# A nanobody against a helical protein from delta proteobacterium NaphS2

A tryptophan, the only one in the target sequence, marks one end of a mostly helical site that mixes alanines and a leucine with arginines and glutamates. The target is a conserved domain protein from delta proteobacterium NaphS2, possibly a single domain of it, and the binder is a nanobody. Every structure here is predicted, and every binding outcome is computed from those structures rather than measured.

Target sequence: MDNLSNQVPDLIQDKKFDEAEAVCRKLLRQYPEEIDGLHRYAELYEAQGKNWDAAEYYRKAVAFAEKAGGFGKESVQSFRQKAEKLALAEKG

Starting nanobody: QVQLVETGGGLVQPGGSLRLSCTASGFDVKGSAITWYRQAPGKQRELVAVILGKEGKTNYTDSVRGRFTISRDNTKNMVYLQMNSLKPEDTAVYYCNVGFTSSWGQGTQVTVSS

A model of the two together, with the target as the first chain:
Amino acid sequence: MDNLSNQVPDLIQDKKFDEAEAVCRKLLRQYPEEIDGLHRYAELYEAQGKNWDAAEYYRKAVAFAEKAGGFGKESVQSFRQKAEKLALAEKG
Amino acid sequence: QVQLVETGGGLVQPGGSLRLSCTASGFDVKGSAITWYRQAPGKQRELVAVILGKEGKTNYTDSVRGRFTISRDNTKNMVYLQMNSLKPEDTAVYYCNVGFTSSWGQGTQVTVSS
Repeated sequence: MDNLSNQVPDLIQDKKFDEAEAVCRKLLRQYPEEIDGLHRYAELYEAQGKNWDAAEYYRKAVAFAEKAGGFGKESVQSFRQKAEKLALAEKG
Repeated sequence: QVQLVETGGGLVQPGGSLRLSCTASGFDVKGSAITWYRQAPGKQRELVAVILGKEGKTNYTDSVRGRFTISRDNTKNMVYLQMNSLKPEDTAVYYCNVGFTSSWGQGTQVTVSS
């Protein structure tokens, strides 16, 4: 799981967005109990300027973290702040 | 405890209007991120509108921009969604949410049909 999740930032940096999305879909399918698929998808949409799609995945990450209960309040707040910032951003 | 209750849904013909209300208790809507989402049958819940910050900045999804208006009344602790020029594709259960949380009310049904 960690090796798969860590590929996404590298693929985003290389602008290989279709490959990054394939990894995000695999994370969601194979590791639905981990936050990584939601978090990486949010980063992928953010990198593409798809701000409301990104905000929705950050909201899903907040929802996951609140339900799972193993996340610190600072991590949850970071995801929430990302969602808020992206929800107000102009579509780009 | 934080609670949001949606009201104002109903059956309306295409081109019609509705005003949805979101009644908040346990927190102040001023300075909070308040969002409206909708969920059509068989579809994922989607963000429709947001009002956020002390100044009440707003944003909308493209499919409703120019037709829907989110607003708030800080003295009544309420948020509204004014929906004009309604179309059949606006048919959904509408939810309001605070702070981008996992807590959802029962929502209010909007049905746009001839």

Numbering is sequential along each chain, not an antibody scheme, and residues belong to the nanobody unless identified as the target's.

In the starting model, L47, N59 and T61 gather around target W52, while V50, L52 and K57 of CDR2 cover target E84, A87 and L88. In CDR3, F100 lies against target R59, A83 and E84, flanked by hydrogen bonds to target R80 and E66. This design is the first baseline.

## 1. A33T and F100L

With A33T and F100L, the nanobody is predicted to bind more weakly. Both original residues touch target E84, but the variant cannot be placed reliably, so its contacts are unknown. Leucine may cover the helices less well than a phenyl ring, though the larger residue at 33 could also be responsible.

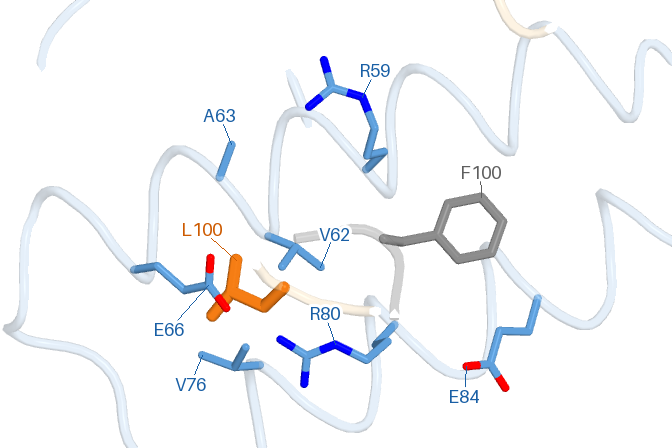
F100L overlaid on the earlier pose near target R59, R80 and E84, with the old side chain gray, the new one orange and target residues blue. Here and below, any dashes link polar atoms that lie close in one sampled model; a bond that most other predictions lack is treated as absent in the text.

## 2. V29I and K57D

The V29I and K57D variant comes out behind in the prediction. V29 has no consistent target contact, whereas K57 rests on target L88. Aspartate would put a negative charge near that leucine, but without a trustworthy pose this explanation is tentative.

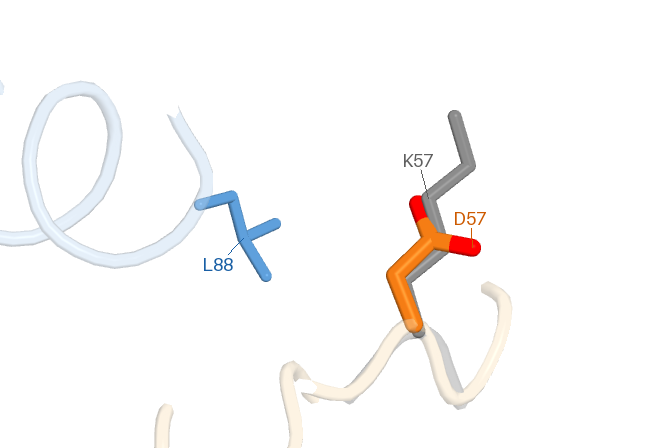
K57D beside target L88.

## 3. L52D and S102G

Predicted affinity is far higher with L52D and S102G, and this variant becomes the baseline. D52 keeps the leucine's contact with target L88 but gives up target E84. G102 loses the serine's packing against target A63 and its side-chain hydrogen bond to target E66, retaining the backbone bond.

Elsewhere, V50 reaches target L88, and target R59 exchanges its contact with Y37 for a hydrogen bond to the T101 backbone. Removing the serine side chain may let CDR3 settle more favorably, although the two mutations' contributions cannot be separated.

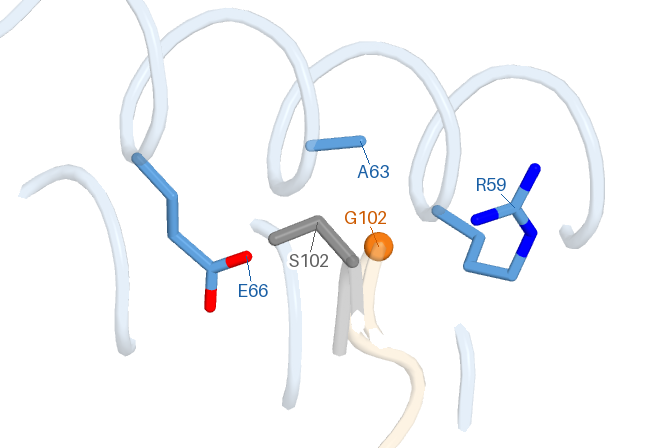
S102G with target R59, A63 and E66.

## 4. T58M and G99D

Adding T58M and G99D lowers predicted affinity. Residue 58 only grazes target L88 in either form, and residue 99 keeps its backbone hydrogen bond to target R80 without gaining a salt bridge. T101 gains a hydrogen bond to target E66, but D52 now sits near target E84, suggesting some repulsion.

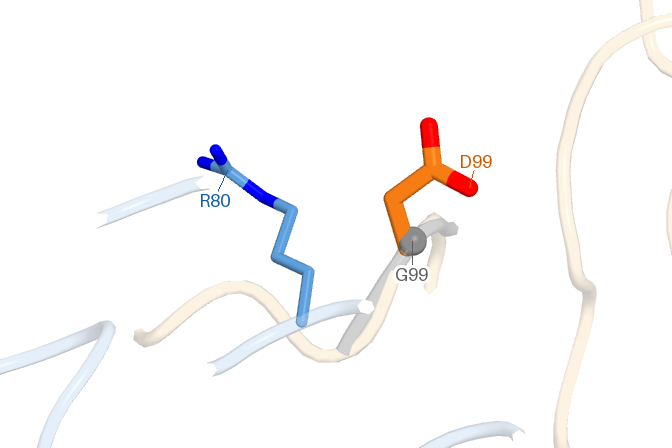
G99D beside target R80.

## 5. S32Q and G99D

S32Q with G99D also falls behind the baseline in the prediction. Neither serine nor glutamine at 32 engages the target steadily. D99 preserves the backbone bond to target R80 but lies close to target E84. Both D99 variants thus bring an acid near this glutamate, a plausible shared cost.

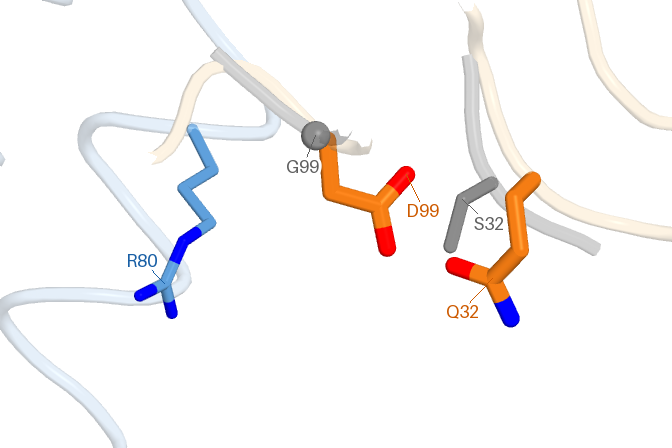
G99D and S32Q, shown with target R80.

## 6. K57N and N59L

The variant carrying K57N and N59L is predicted to bind far more weakly. In the baseline, K57 touches target L88, while N59 lies against target W52 and hydrogen-bonds to the backbone of target A87 and A89. A leucine side chain cannot make those bonds, which may be why no dependable pose emerges.

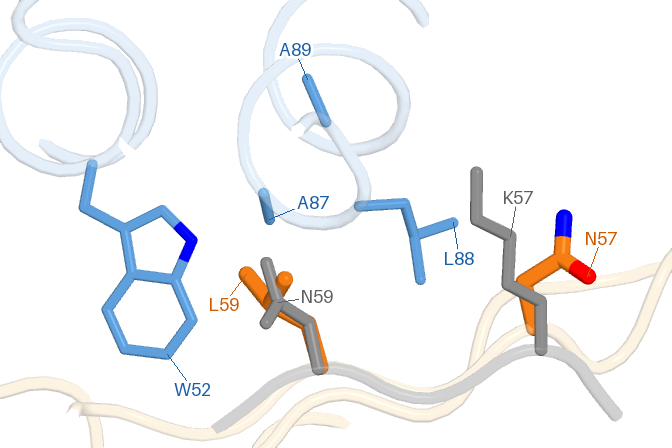
N59L and K57N overlaid on the earlier pose, with target W52, A87, L88 and A89.

## 7. S32M and G102I

S32M and G102I give much lower predicted affinity. Residue 32 still has no stable partner. I102 touches target A63 and D62 gains packing against target K91, but two backbone hydrogen bonds disappear, from 102 to target E66 and from T101 to target R59. The branched side chain probably props CDR3 away from the helix.

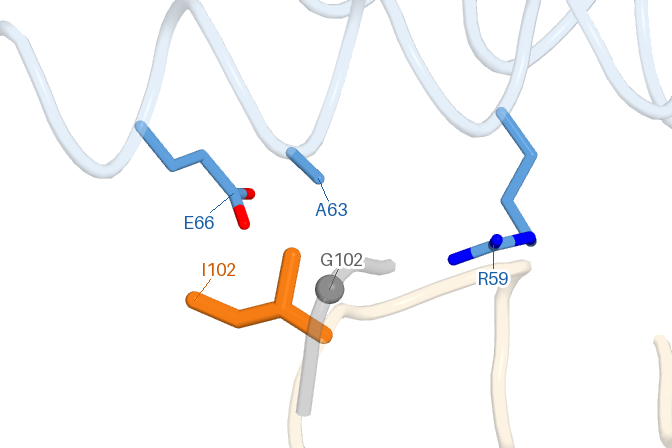
G102I among target R59, A63 and E66.

## 8. F100R and G102A

Together, F100R and G102A come out far behind in the prediction. The baseline's F100 spans target R59, A83, E84 and A87, and G102 bonds to target E66; the variant has no convincing placement. Arginine would replace a ring with a positive charge beside target R59, and even alanine might crowd position 102.

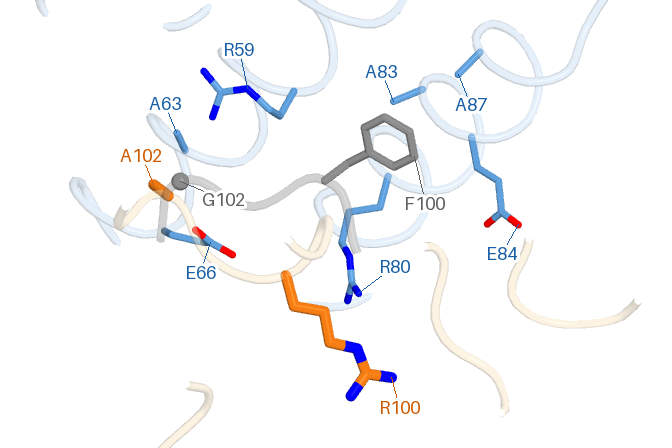
F100R and G102A overlaid on the earlier pose, with target R59, E66, A83, E84 and A87.

## 9. K57V and N59W

Predicted affinity drops sharply with K57V and N59W. The model is too uncertain to show what replaces the lysine's contact with target L88. Tryptophan is probably too bulky to reproduce the asparagine's hydrogen bonds to the target backbone, however appealing an aromatic neighbor for target W52 looks.

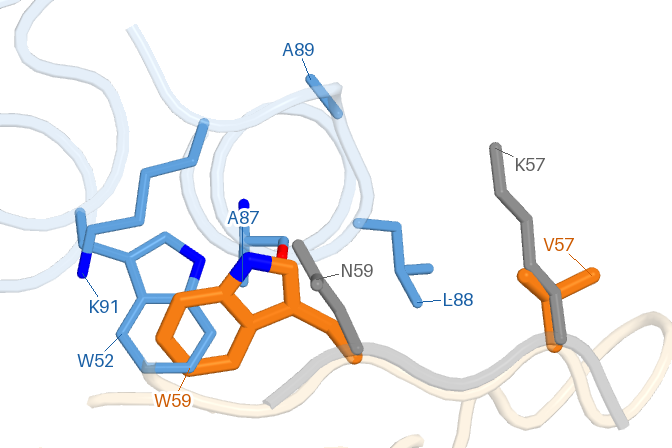
N59W and K57V overlaid on the earlier pose, near target W52, A87, L88 and A89.

## 10. G53D and F100L

G53D combined with F100L is predicted to bind much more weakly. G53 skims target E84, so aspartate there could be repelled, and leucine again removes the ring lying between target R59 and E84. With no reliable complex to inspect, either mutation could account for the loss.

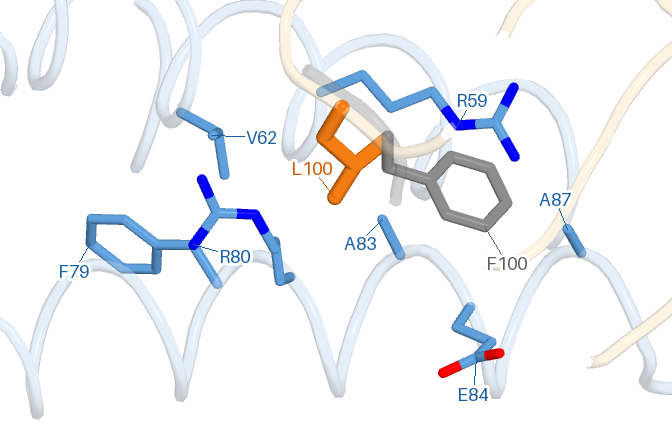
F100L surrounded by target R59, R80, A83, E84 and A87.

## 11. K57S and T101S

With K57S and T101S, the nanobody is predicted to bind more tightly, and both mutations join the baseline. S57 only brushes target L88, where lysine had packed, and S101 preserves the backbone bond to target R59.

The new contacts appear nearby: N59 now packs against target L88, and the G53 backbone hydrogen-bonds to target E84, although D52 also comes close to that acid. Smaller side chains may allow a closer fit of CDR2, but neither mutation is tested alone.

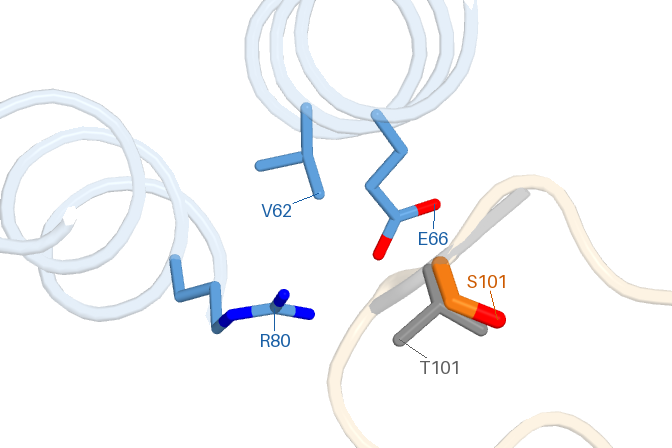
T101S with target V62, E66 and R80.

## 12. D52N and G99I

D52N and G99I leave predicted affinity far below the new baseline's. Asparagine should relieve the like-charge pairing of D52 with target E84, so suspicion falls on isoleucine, which could disturb the backbone bond from 99 to target R80. No credible pose is available to check this.

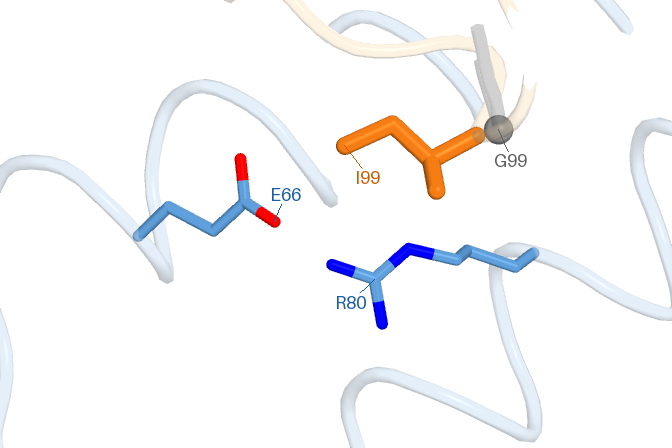
G99I near target E66 and R80.

## 13. S57P and G102S

The prediction puts S57P with G102S far behind. Proline, like serine, hardly reaches target L88. S102 recovers its original contact with target A63 and its extra hydrogen bond to target E66, yet S101 loses its backbone bond to target R59. This echoes G102I and suggests that a side chain at 102 costs the neighboring bond, though proline may carry its own penalty.

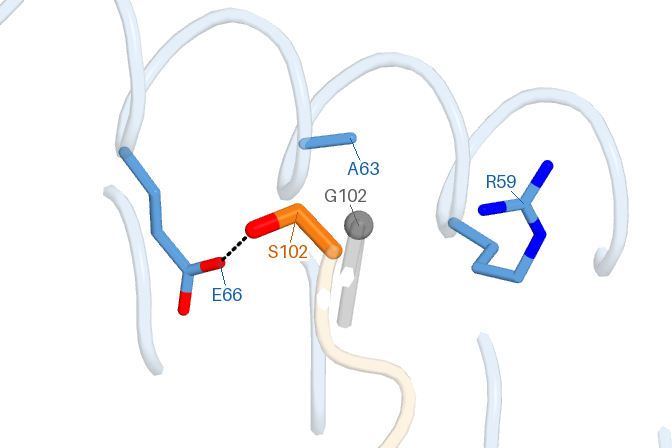
G102S alongside target R59, A63 and E66.

## 14. S57A and N59F

Much weaker binding is predicted for S57A with N59F. S57 makes little contact, whereas N59 touches target W52 and L88 and bonds to the target backbone. As with leucine and tryptophan at 59, the variant finds no well-defined pose, consistent with a need for the small amide.

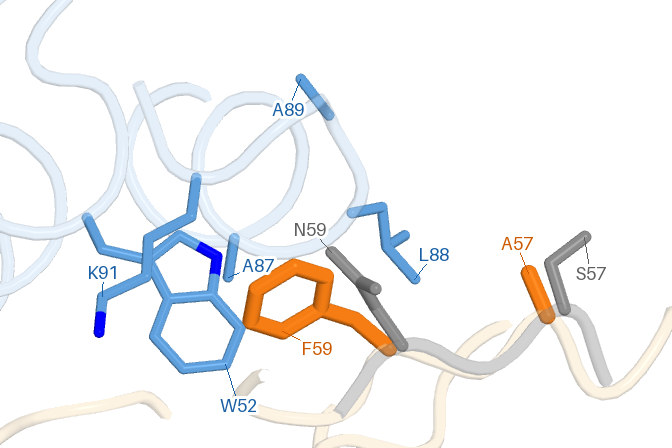
N59F and S57A overlaid on the earlier pose, with target W52, A87, L88 and A89.

## 15. V50A and T58E

Predicted affinity is far lower with V50A and T58E. Alanine retains the valine's contact with target L88 but no longer reaches target A87. Residue 58 stays at the fringe of target L88, and Y37 gains a hydrogen bond to target E56. Thinner hydrophobic packing may contribute, but these modest changes do not fully explain so large a loss.

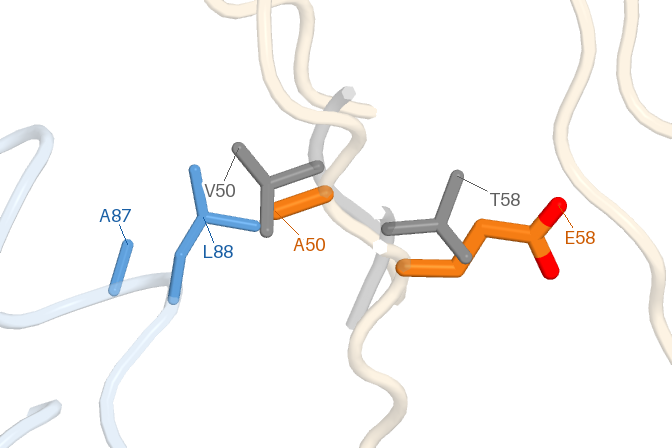
V50A and T58E with target A87 and L88.

## 16. A33P and D52Y

The A33P and D52Y variant comes out far behind in the prediction. In the baseline, both positions sit near target E84, and D52 also touches target L88. Proline could distort the backbone and tyrosine could crowd the helix, but the variant's placement is too uncertain to tell.

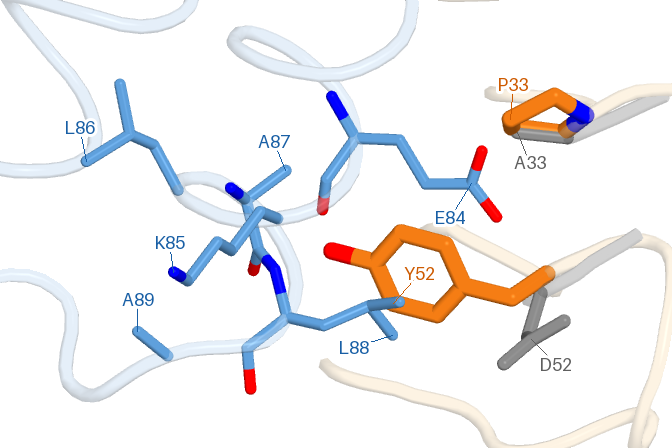
D52Y and A33P overlaid on the earlier pose, beside target residues E84 through A89.

## The final design and what the target wants

The best design is variant 11, which carries L52D, K57S, T101S and S102G. Its interface is modelled confidently, and it is predicted to bind far more tightly than the starting nanobody.

Final sequence: QVQLVETGGGLVQPGGSLRLSCTASGFDVKGSAITWYRQAPGKQRELVAVIDGKEGSTNYTDSVRGRFTISRDNTKNMVYLQMNSLKPEDTAVYYCNVGFSGSWGQGTQVTVSS

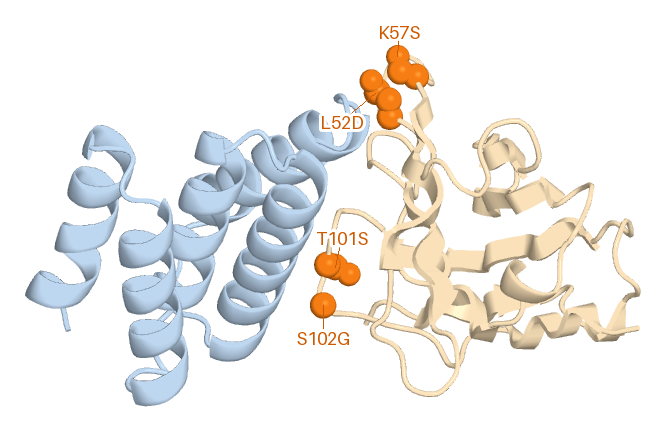
The final complex, with the target pale blue, the nanobody pale orange and side chains that differ from the start as orange spheres.

Because the mutations come in pairs, preferences at single positions are inferences. Around target W52, A87 and L88, the predictions favor hydrophobic packing from V50 and an asparagine at 59 to bond with the target backbone, supported by the unvaried L47 and T61. Short polar residues suit 52 and 57, with small A33 and G53 beside target E84.

In CDR3, they favor an aromatic F100, which shares target R59 with W104, amid small residues: G99, S101 and G102 offer their backbones to target R80, R59 and E66, respectively. They disfavor hydrophobic replacements for N59, loss of the F100 ring, side chains at 99 or 102, and acids beyond D52 near target E84.